A phenylalanine in a loop is the landmark of this site on a PDZ domain-containing protein from Strongylidae. The site also takes in a leucine on a strand and a lysine and histidine on a helix. The binder was a nanobody (VHH) of 118 residues, and numbering here is sequential along each chain, with no antibody scheme applied. All structures and binding effects described were predicted by computer, and none was measured.

Target sequence: MPIYLTILGGPPWGMRLGNDQELRPIIARTLSNGRAAKEGVKPGDVLQSVNNIPVFTCKQAHALIQKSHGKLRLGIAK

Starting nanobody: EVQLQESGGGLVQAGGSLRLSCAASGSSISNYMMGWYRQAPGKQREVVAVISGDGRTRYVDSVKGRFTISRDNAKNTVYLQMNSLKPEDTAVYYCNVELSPTRGDEEWGKGTLVTVSS

Predicted structure:
């Protein structure tokens, strides 16, 4: 089941994306005390959606994140 | 600089098969994630399948069991074997190389048309 988190404040969001062993987009790391970490985003979280749009690749996720300016809604599976 | 050229598209009846090829030039693709995408008329481009440099694969649900992505690094080429084709698979198919997963650097081929008639 996905968990939905909202990060406020705009970039930098304090996270980097990568792929897991099944080529799913994941949170590869977070910046300590960064916006993403403060909202509970953790390395290893599988990224399922950005701003309610499903993502299959890191490239799709990056494009959607880059369009976000003050609010970022992530669908995550732990 | 990587350049991608697709081939193998054509007209096929439903239930048939096609094999697409994506030849890369300019640089080796062996370490990069590659993918096949498609765009049906009036629709947005969508991912079909991806393959990592080390050969791991992932497919969208609509093509699982019917399509197979593979790579031949010696030929600098990626393939898409399409079996049990359906009219809804009709689209222009594009090859993609992801040069930087975190920065979004990429190249696209020019596409090859696949038409599946009922």
């Amino acid at each position: 089941m996905p968990i939905y988190l909202t990060i406020l404040g705009g970039p930098p969001w304090g996270m980097r994306l990568g792929n897991d062993q099944e080529l799913r987009p994941i949170i590869a790391r977070t910046l300590s005390n960064g916006r993403a970490a403060k909202e509970g985003v953790k390395p290893g979280d599988v990224l399922q959606s950005v701003n309610n749009i499903p993502v299959f690749t890191c490239k799709q996720a990056h494009a959607l994140i880059q369009k976000s300016h003050g609010k970022l809604r992530l669908g995550i599976a732990k | 600089e990587v350049q991608l050229q697709e081939s193998g598209g054509g007209l096929v009846q439903a239930g048939g098969s096609l094999r697409l090829s994506c030849a890369a030039s300019g640089s080796s693709i062996s370490n990069y994630m590659m993918g096949w995408y498609r765009q049906a008329p009036g629709k947005q481009r969508e991912v079909v399948a991806v393959i990592s440099g080390d050969g791991r694969t992932r497919y969208v649900d609509s093509v699982k069991g019917r399509f197979t992505i593979s790579r031949d690094n010696a030929k600098n080429t990626v393939y898409l074997q399409m079996n049990s084709l359906k009219p809804e698979d009709t689209a222009v198919y594009y090859c993609n190389v992801e040069l930087s997963p975190t920065r979004g650097d990429e190249e696209w081929g020019k596409g090859t048309l696949v038409t599946v008639s009922s």

In the starting model, the binder's Met33, Ser52 and Arg56 gathered around target Leu23, while its Val47, Val50 and Val60 lay against target Phe56. Binder Arg58 touched both. From CDR3, Pro101 and Glu106 reached the target's helix at His62 and Lys59, respectively. Each design was made from the running best and compared with it.

Scoring R58F suggested poorer binding to the target. Arg58, in the binder's CDR2, had rested against target Leu23, Arg24 and Phe56 and hydrogen-bonded to the backbone of Phe56. With phenylalanine there, the complex could not be modelled reliably. A ring might seem to suit such hydrophobic neighbours, but it lacks arginine's flexibility and hydrogen-bond donors, which may explain the loss. The starting nanobody remained the running best.

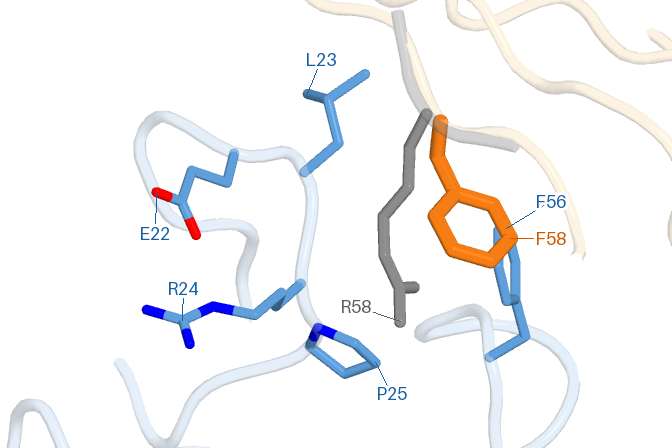
R58F overlaid on the earlier pose beside target Leu23, Arg24 and Phe56, with the old side chain gray, the new one orange and target residues blue. Here and below, any dashes link polar atoms that lie close in one sampled model; only those that persist from model to model count as bonds in the text.

With T102D, the nanobody was predicted to bind the target about as well as the running best. Thr102 in CDR3 only grazed target His62, and aspartate did the same. The added negative charge found no partner, although target Arg16 lay in this region. The edit was not kept.

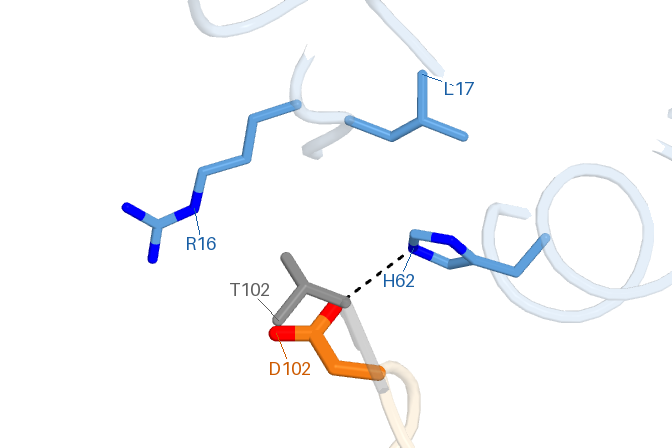
T102D with target Arg16, Leu17 and His62.

For the I51P/R103L variant, computed binding was far worse. Binder Ile51 in CDR2 had only brushed target Leu23, and Arg103 in CDR3 had no lasting target contact, yet the variant had no dependable placement. Lost contacts hardly explain this. Proline removes a backbone hydrogen-bond donor and may have distorted the strand leading into CDR2, but the two edits were not separated. Both were dropped.

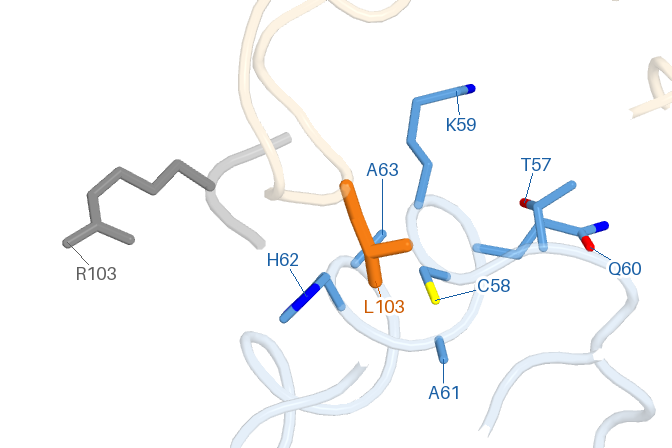
R103L overlaid on the earlier pose, with the target's stretch from Thr57 to Ala63.

Scoring T57Y/T102R suggested better binding. In the binder's CDR2, Thr57 had skimmed target Leu23, and tyrosine skimmed both Glu22 and Leu23. In CDR3, Arg102 settled against target His62, which threonine had hardly reached, and neighbouring Pro101 gained contact with target Lys59. The longer side chain may have seated the loop better, despite bringing its positive charge near target Arg16. Neither edit could be credited alone, and the pair became the running best.

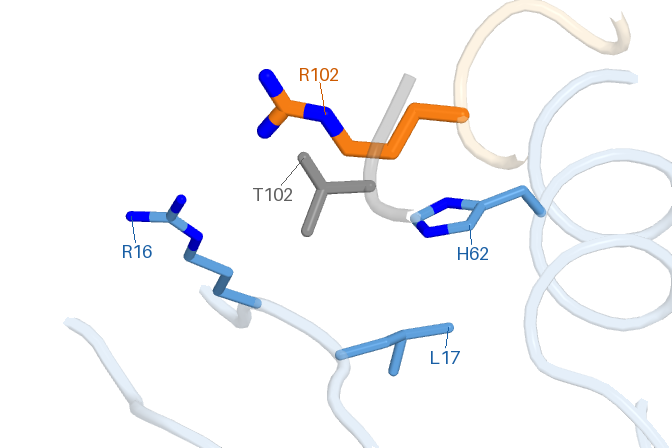
T102R with target Arg16, Leu17 and His62.

R56S gave a binder predicted to hold the target far more loosely. Arg56 in CDR2 had hydrogen-bonded to the backbone of target Asp20 and lain along Gln21 and Leu23. Serine kept only the Leu23 contact. It can form hydrogen bonds too, but was presumably too short to reach this edge of the site. Arg56 stayed.

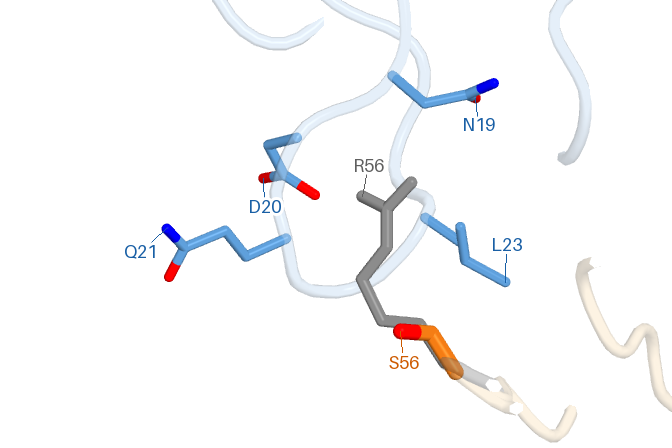
R56S with target Asn19, Asp20, Gln21 and Leu23.

For the R58W/Y59I variant, the modelled interface was far worse. No trustworthy complex emerged, so new contacts could not be read. Binder Tyr59 had been only marginally in touch with target Phe56, whereas Arg58 had spanned target Leu23, Arg24 and Phe56. The earlier phenylalanine result made the bulky ring at position 58 the likelier cause, though Y59I may have contributed. Neither edit was retained.

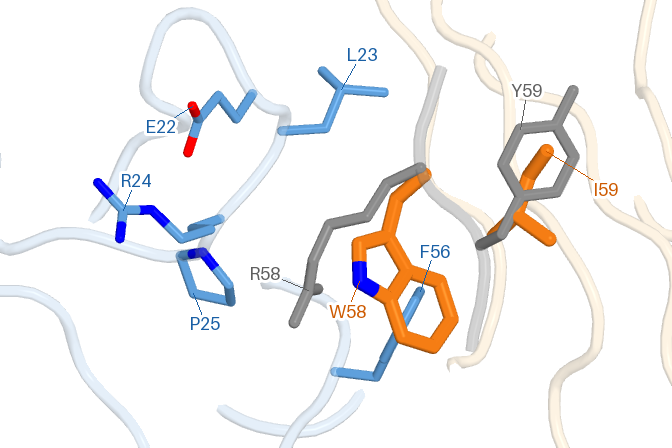
R58W/Y59I overlaid on the earlier pose, with target Glu22 to Pro25 and Phe56.

Scoring S52I suggested much poorer binding. The binder's small Ser52, in CDR2, had sat directly against target Leu23, and with isoleucine the nanobody's position became uncertain. A hydrophobic side chain facing a leucine helps only if it fits, and this larger, branched one may have crowded the contact or disturbed the loop. Serine was kept.

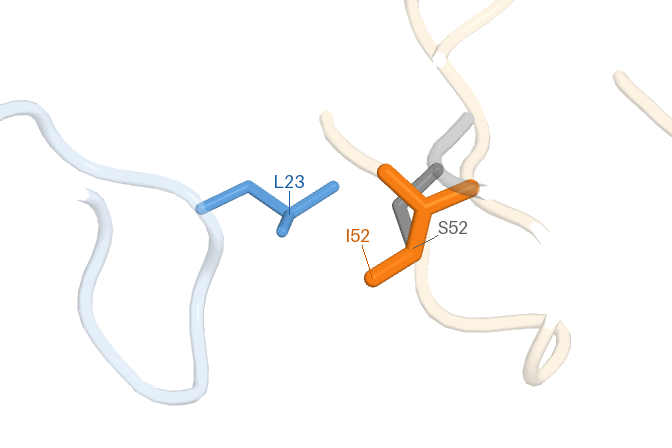
S52I with target Leu23.

With S52I/R102G, the nanobody was expected to bind far more weakly than the running best. Besides altering the contact with target Leu23, this design removed the CDR3 side chain that leaned on target His62, and it yielded no reliable structure. Since S52I had done comparable damage alone, the result said little about glycine at position 102. The pair was discarded.

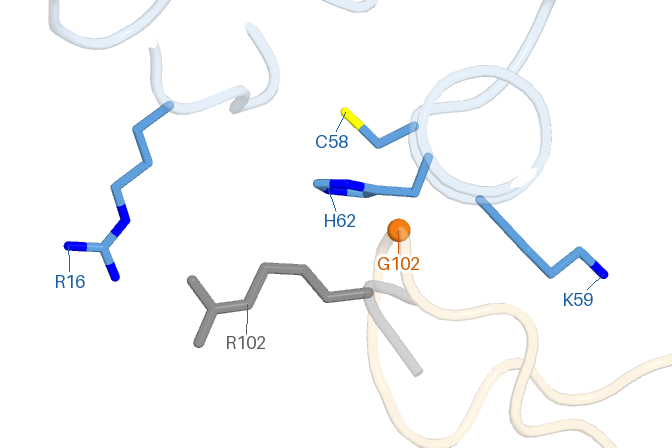
R102G overlaid on the earlier pose, with target Arg16, Cys58, Lys59 and His62.

For the E106Y variant, predicted binding was far worse. Glu106 in CDR3 had lain against target Lys59 and formed a salt bridge with it, while the tyrosine variant could not be placed with confidence. Tyrosine offers more surface but no negative charge, so the charge pairing probably helped anchor CDR3 to the helix. Glutamate remained.

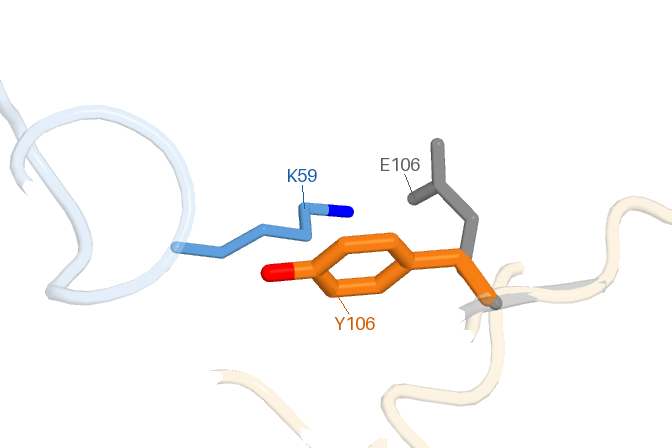
E106Y overlaid on the earlier pose, with target Lys59.

Scoring P101F suggested better binding to the target. In the running best, Pro101 of CDR3 had rested only on target Lys59, whereas phenylalanine reached target Leu17, Cys58, Lys59 and His62. The ring appeared to fill a partly hydrophobic space between strand and helix. Next door, binder Arg102 gained contact with target Arg16, a hydrogen bond to the backbone of target Leu17, and another from its own backbone to target His62. Binder Val50 eased away from target Phe56, and Glu106 lost its close packing with target Lys59 but kept the salt bridge. This design became the running best.

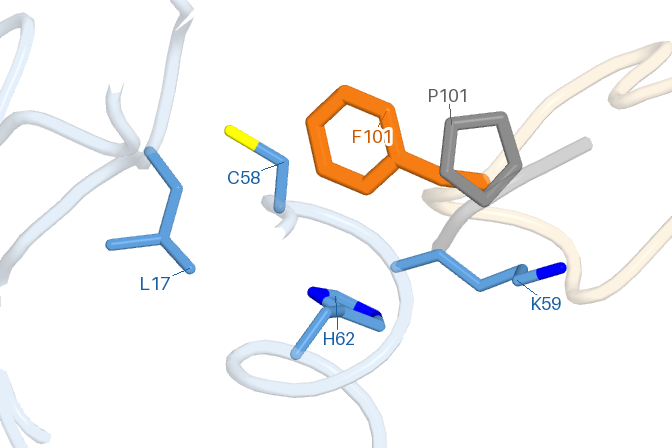
P101F with target Leu17, Cys58, Lys59 and His62.

R58N/F101V was predicted to grip the target far more loosely. Binder Asn58 still touched target Phe56, but lost arginine's backbone hydrogen bond and its contacts with target Leu23 and Arg24. Binder Val101 met only target His62, and Arg102 gave up its Arg16 contact and both new hydrogen bonds. Shorter side chains thus thinned both ends of the interface, and their shares of the loss could not be told apart. Neither was carried forward.

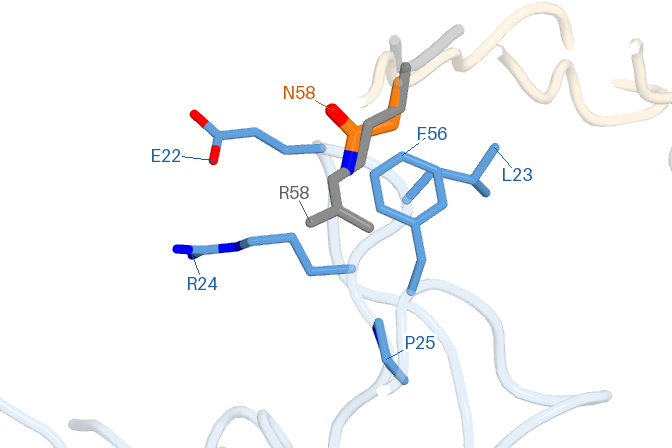
R58N with target Glu22, Leu23, Arg24, Pro25 and Phe56.

For the V50S variant, the interface was computed to bind far worse. Valine and serine at this CDR2 position both made only glancing contact with target Leu23, Phe56 and Thr57, so the local contacts did not explain the drop. Farther off, binder Phe101 lost target Leu17, and the backbone of Arg102 lost its hydrogen bond to target His62. A small polar group in a hydrophobic spot may have unsettled the whole fit. The running best was unchanged.

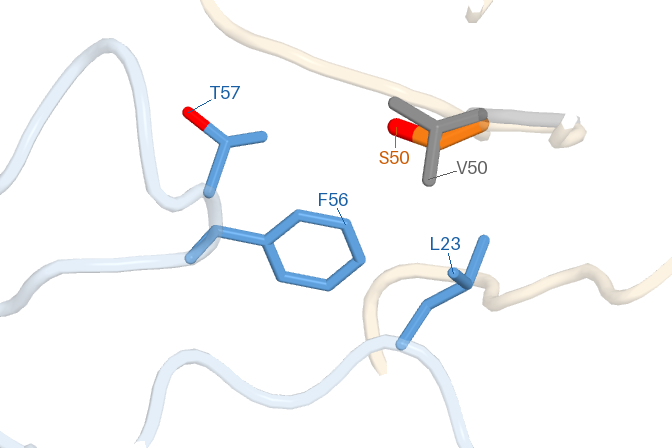
V50S with target Leu23, Phe56 and Thr57.

Scoring R58Y suggested far poorer binding. As with the other rings tried at this binder position, no convincing complex was obtained. Tyrosine has a hydroxyl to donate a hydrogen bond, but its rigid shape probably could not reproduce the way arginine lay across target Leu23 and Arg24 while bonding to the backbone of target Phe56. Arginine was retained.

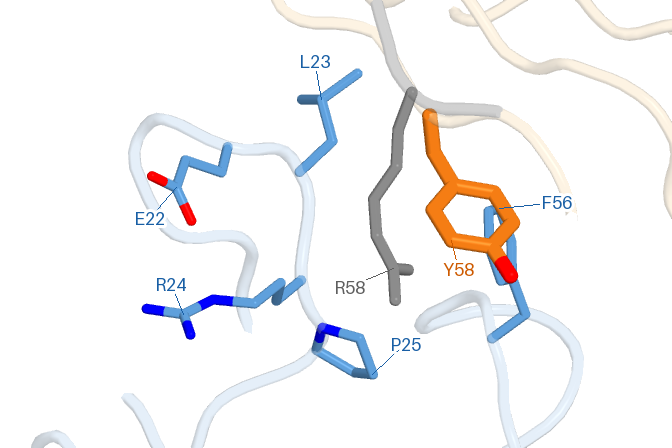
R58Y overlaid on the earlier pose, with target Glu22 to Pro25 and Phe56.

With F101P/E106D, the nanobody was predicted to bind the target more loosely. Restoring proline shrank the contacts of binder position 101 to target Lys59 alone, and Arg102 lost its hydrogen bonds to target Leu17 and His62. Binder Asp106 kept the salt bridge and sat against target Lys59, although framework Tyr37 lost a hydrogen bond to that lysine. Binder Val50 regained target Phe56. Much of this reversed the changes seen with P101F, pointing to the missing ring, but aspartate's own effect was not isolated. Both edits were set aside.

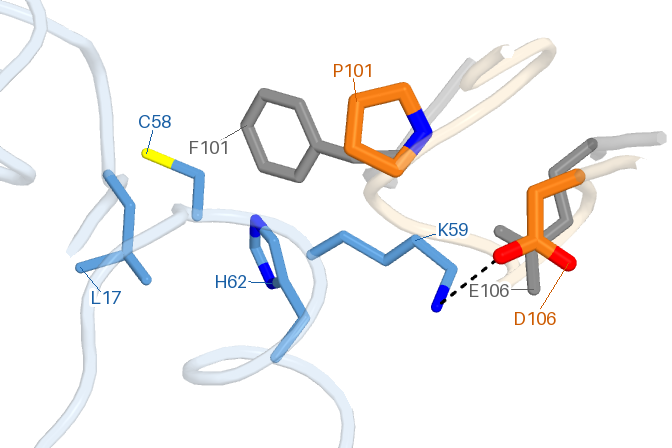
F101P/E106D with target Leu17, Cys58, Lys59 and His62.

For the R58Y/N96Y variant, modelled binding was far worse. Asn96, at the base of the binder's CDR3, had hydrogen-bonded to target Lys59, so this design replaced polar contacts at both ends of the site. Its placement was unreliable. R58Y alone had already had that effect, leaving the cost of N96Y unknown. The running best stood.

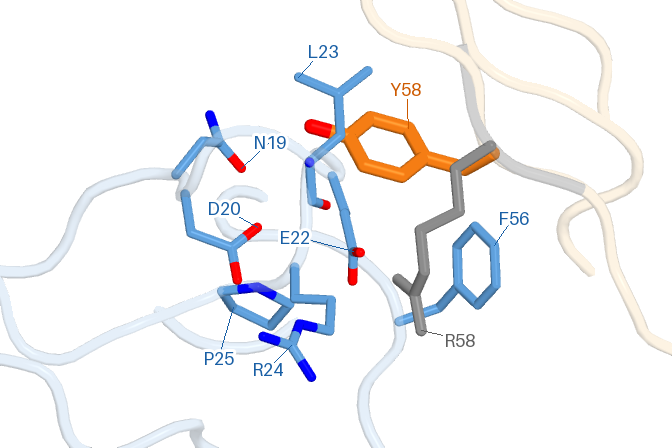
R58Y overlaid on the earlier pose, with target Asn19, Asp20, Glu22 to Pro25 and Phe56.

Scoring V50I suggested better binding. Binder Val50 had only brushed target Leu23, Phe56 and Thr57, while isoleucine, one carbon larger, fitted against all three. Together with the serine result, this implied a hydrophobic gap that valine did not quite fill. The edit was kept.

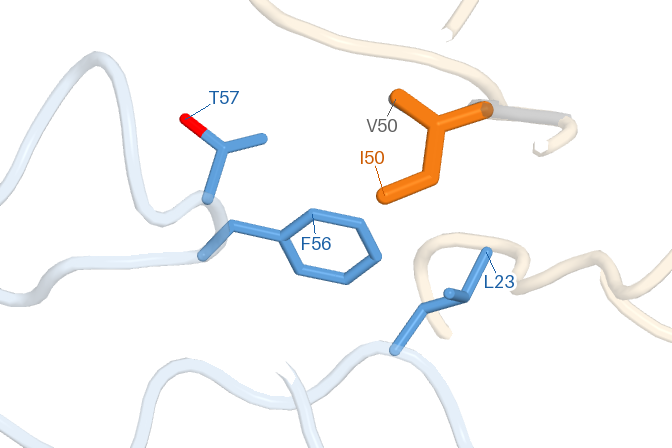
V50I with target Leu23, Phe56 and Thr57.

That design was the best overall, carrying V50I/T57Y/P101F/T102R. It was predicted to bind far better than the starting nanobody, and its interface was modelled with confidence.

Final nanobody: EVQLQESGGGLVQAGGSLRLSCAASGSSISNYMMGWYRQAPGKQREVVAIISGDGRYRYVDSVKGRFTISRDNAKNTVYLQMNSLKPEDTAVYYCNVELSFRRGDEEWGKGTLVTVSS

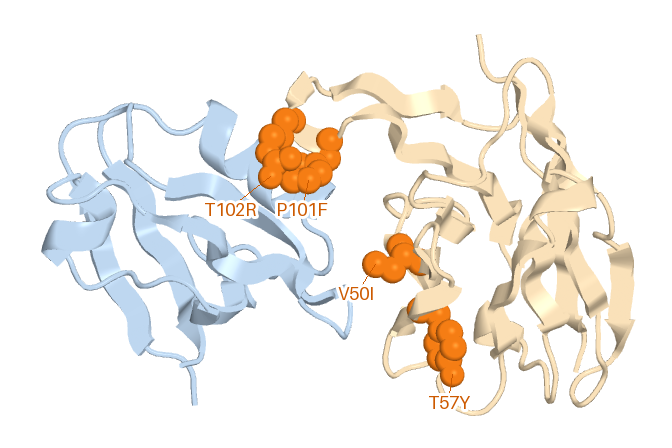
The whole final complex, with the target pale blue, the binder pale orange and side chains that differ from the start shown as orange spheres.

Around target Leu23 and Phe56, the predictions favored a snug hydrophobic surface, with isoleucine at binder position 50 alongside Met33, Val47 and Val60, and a small serine at 52. They also favored the binder's arginines at 56 and 58, long enough to lie across the surface and hydrogen-bond to the target backbone at Asp20 and Phe56.

On the helix side, they favored phenylalanine at binder position 101, reaching target Leu17, Cys58, Lys59 and His62. Arg102 made useful-looking contacts beside it despite the like charge of target Arg16, though it was introduced only together with Tyr57. Target Lys59 was best served by an acidic residue at binder position 106, with hydrogen bonds from Tyr37 and Asn96 and a contact from Glu98.

The predictions argued against rings at binder position 58, serine at 50 or 56, isoleucine at 52 and trading away the charge at 106. Less certainly, because the evidence came partly or wholly from paired edits, they also disfavored proline at 51 and smaller side chains at 58 and 101.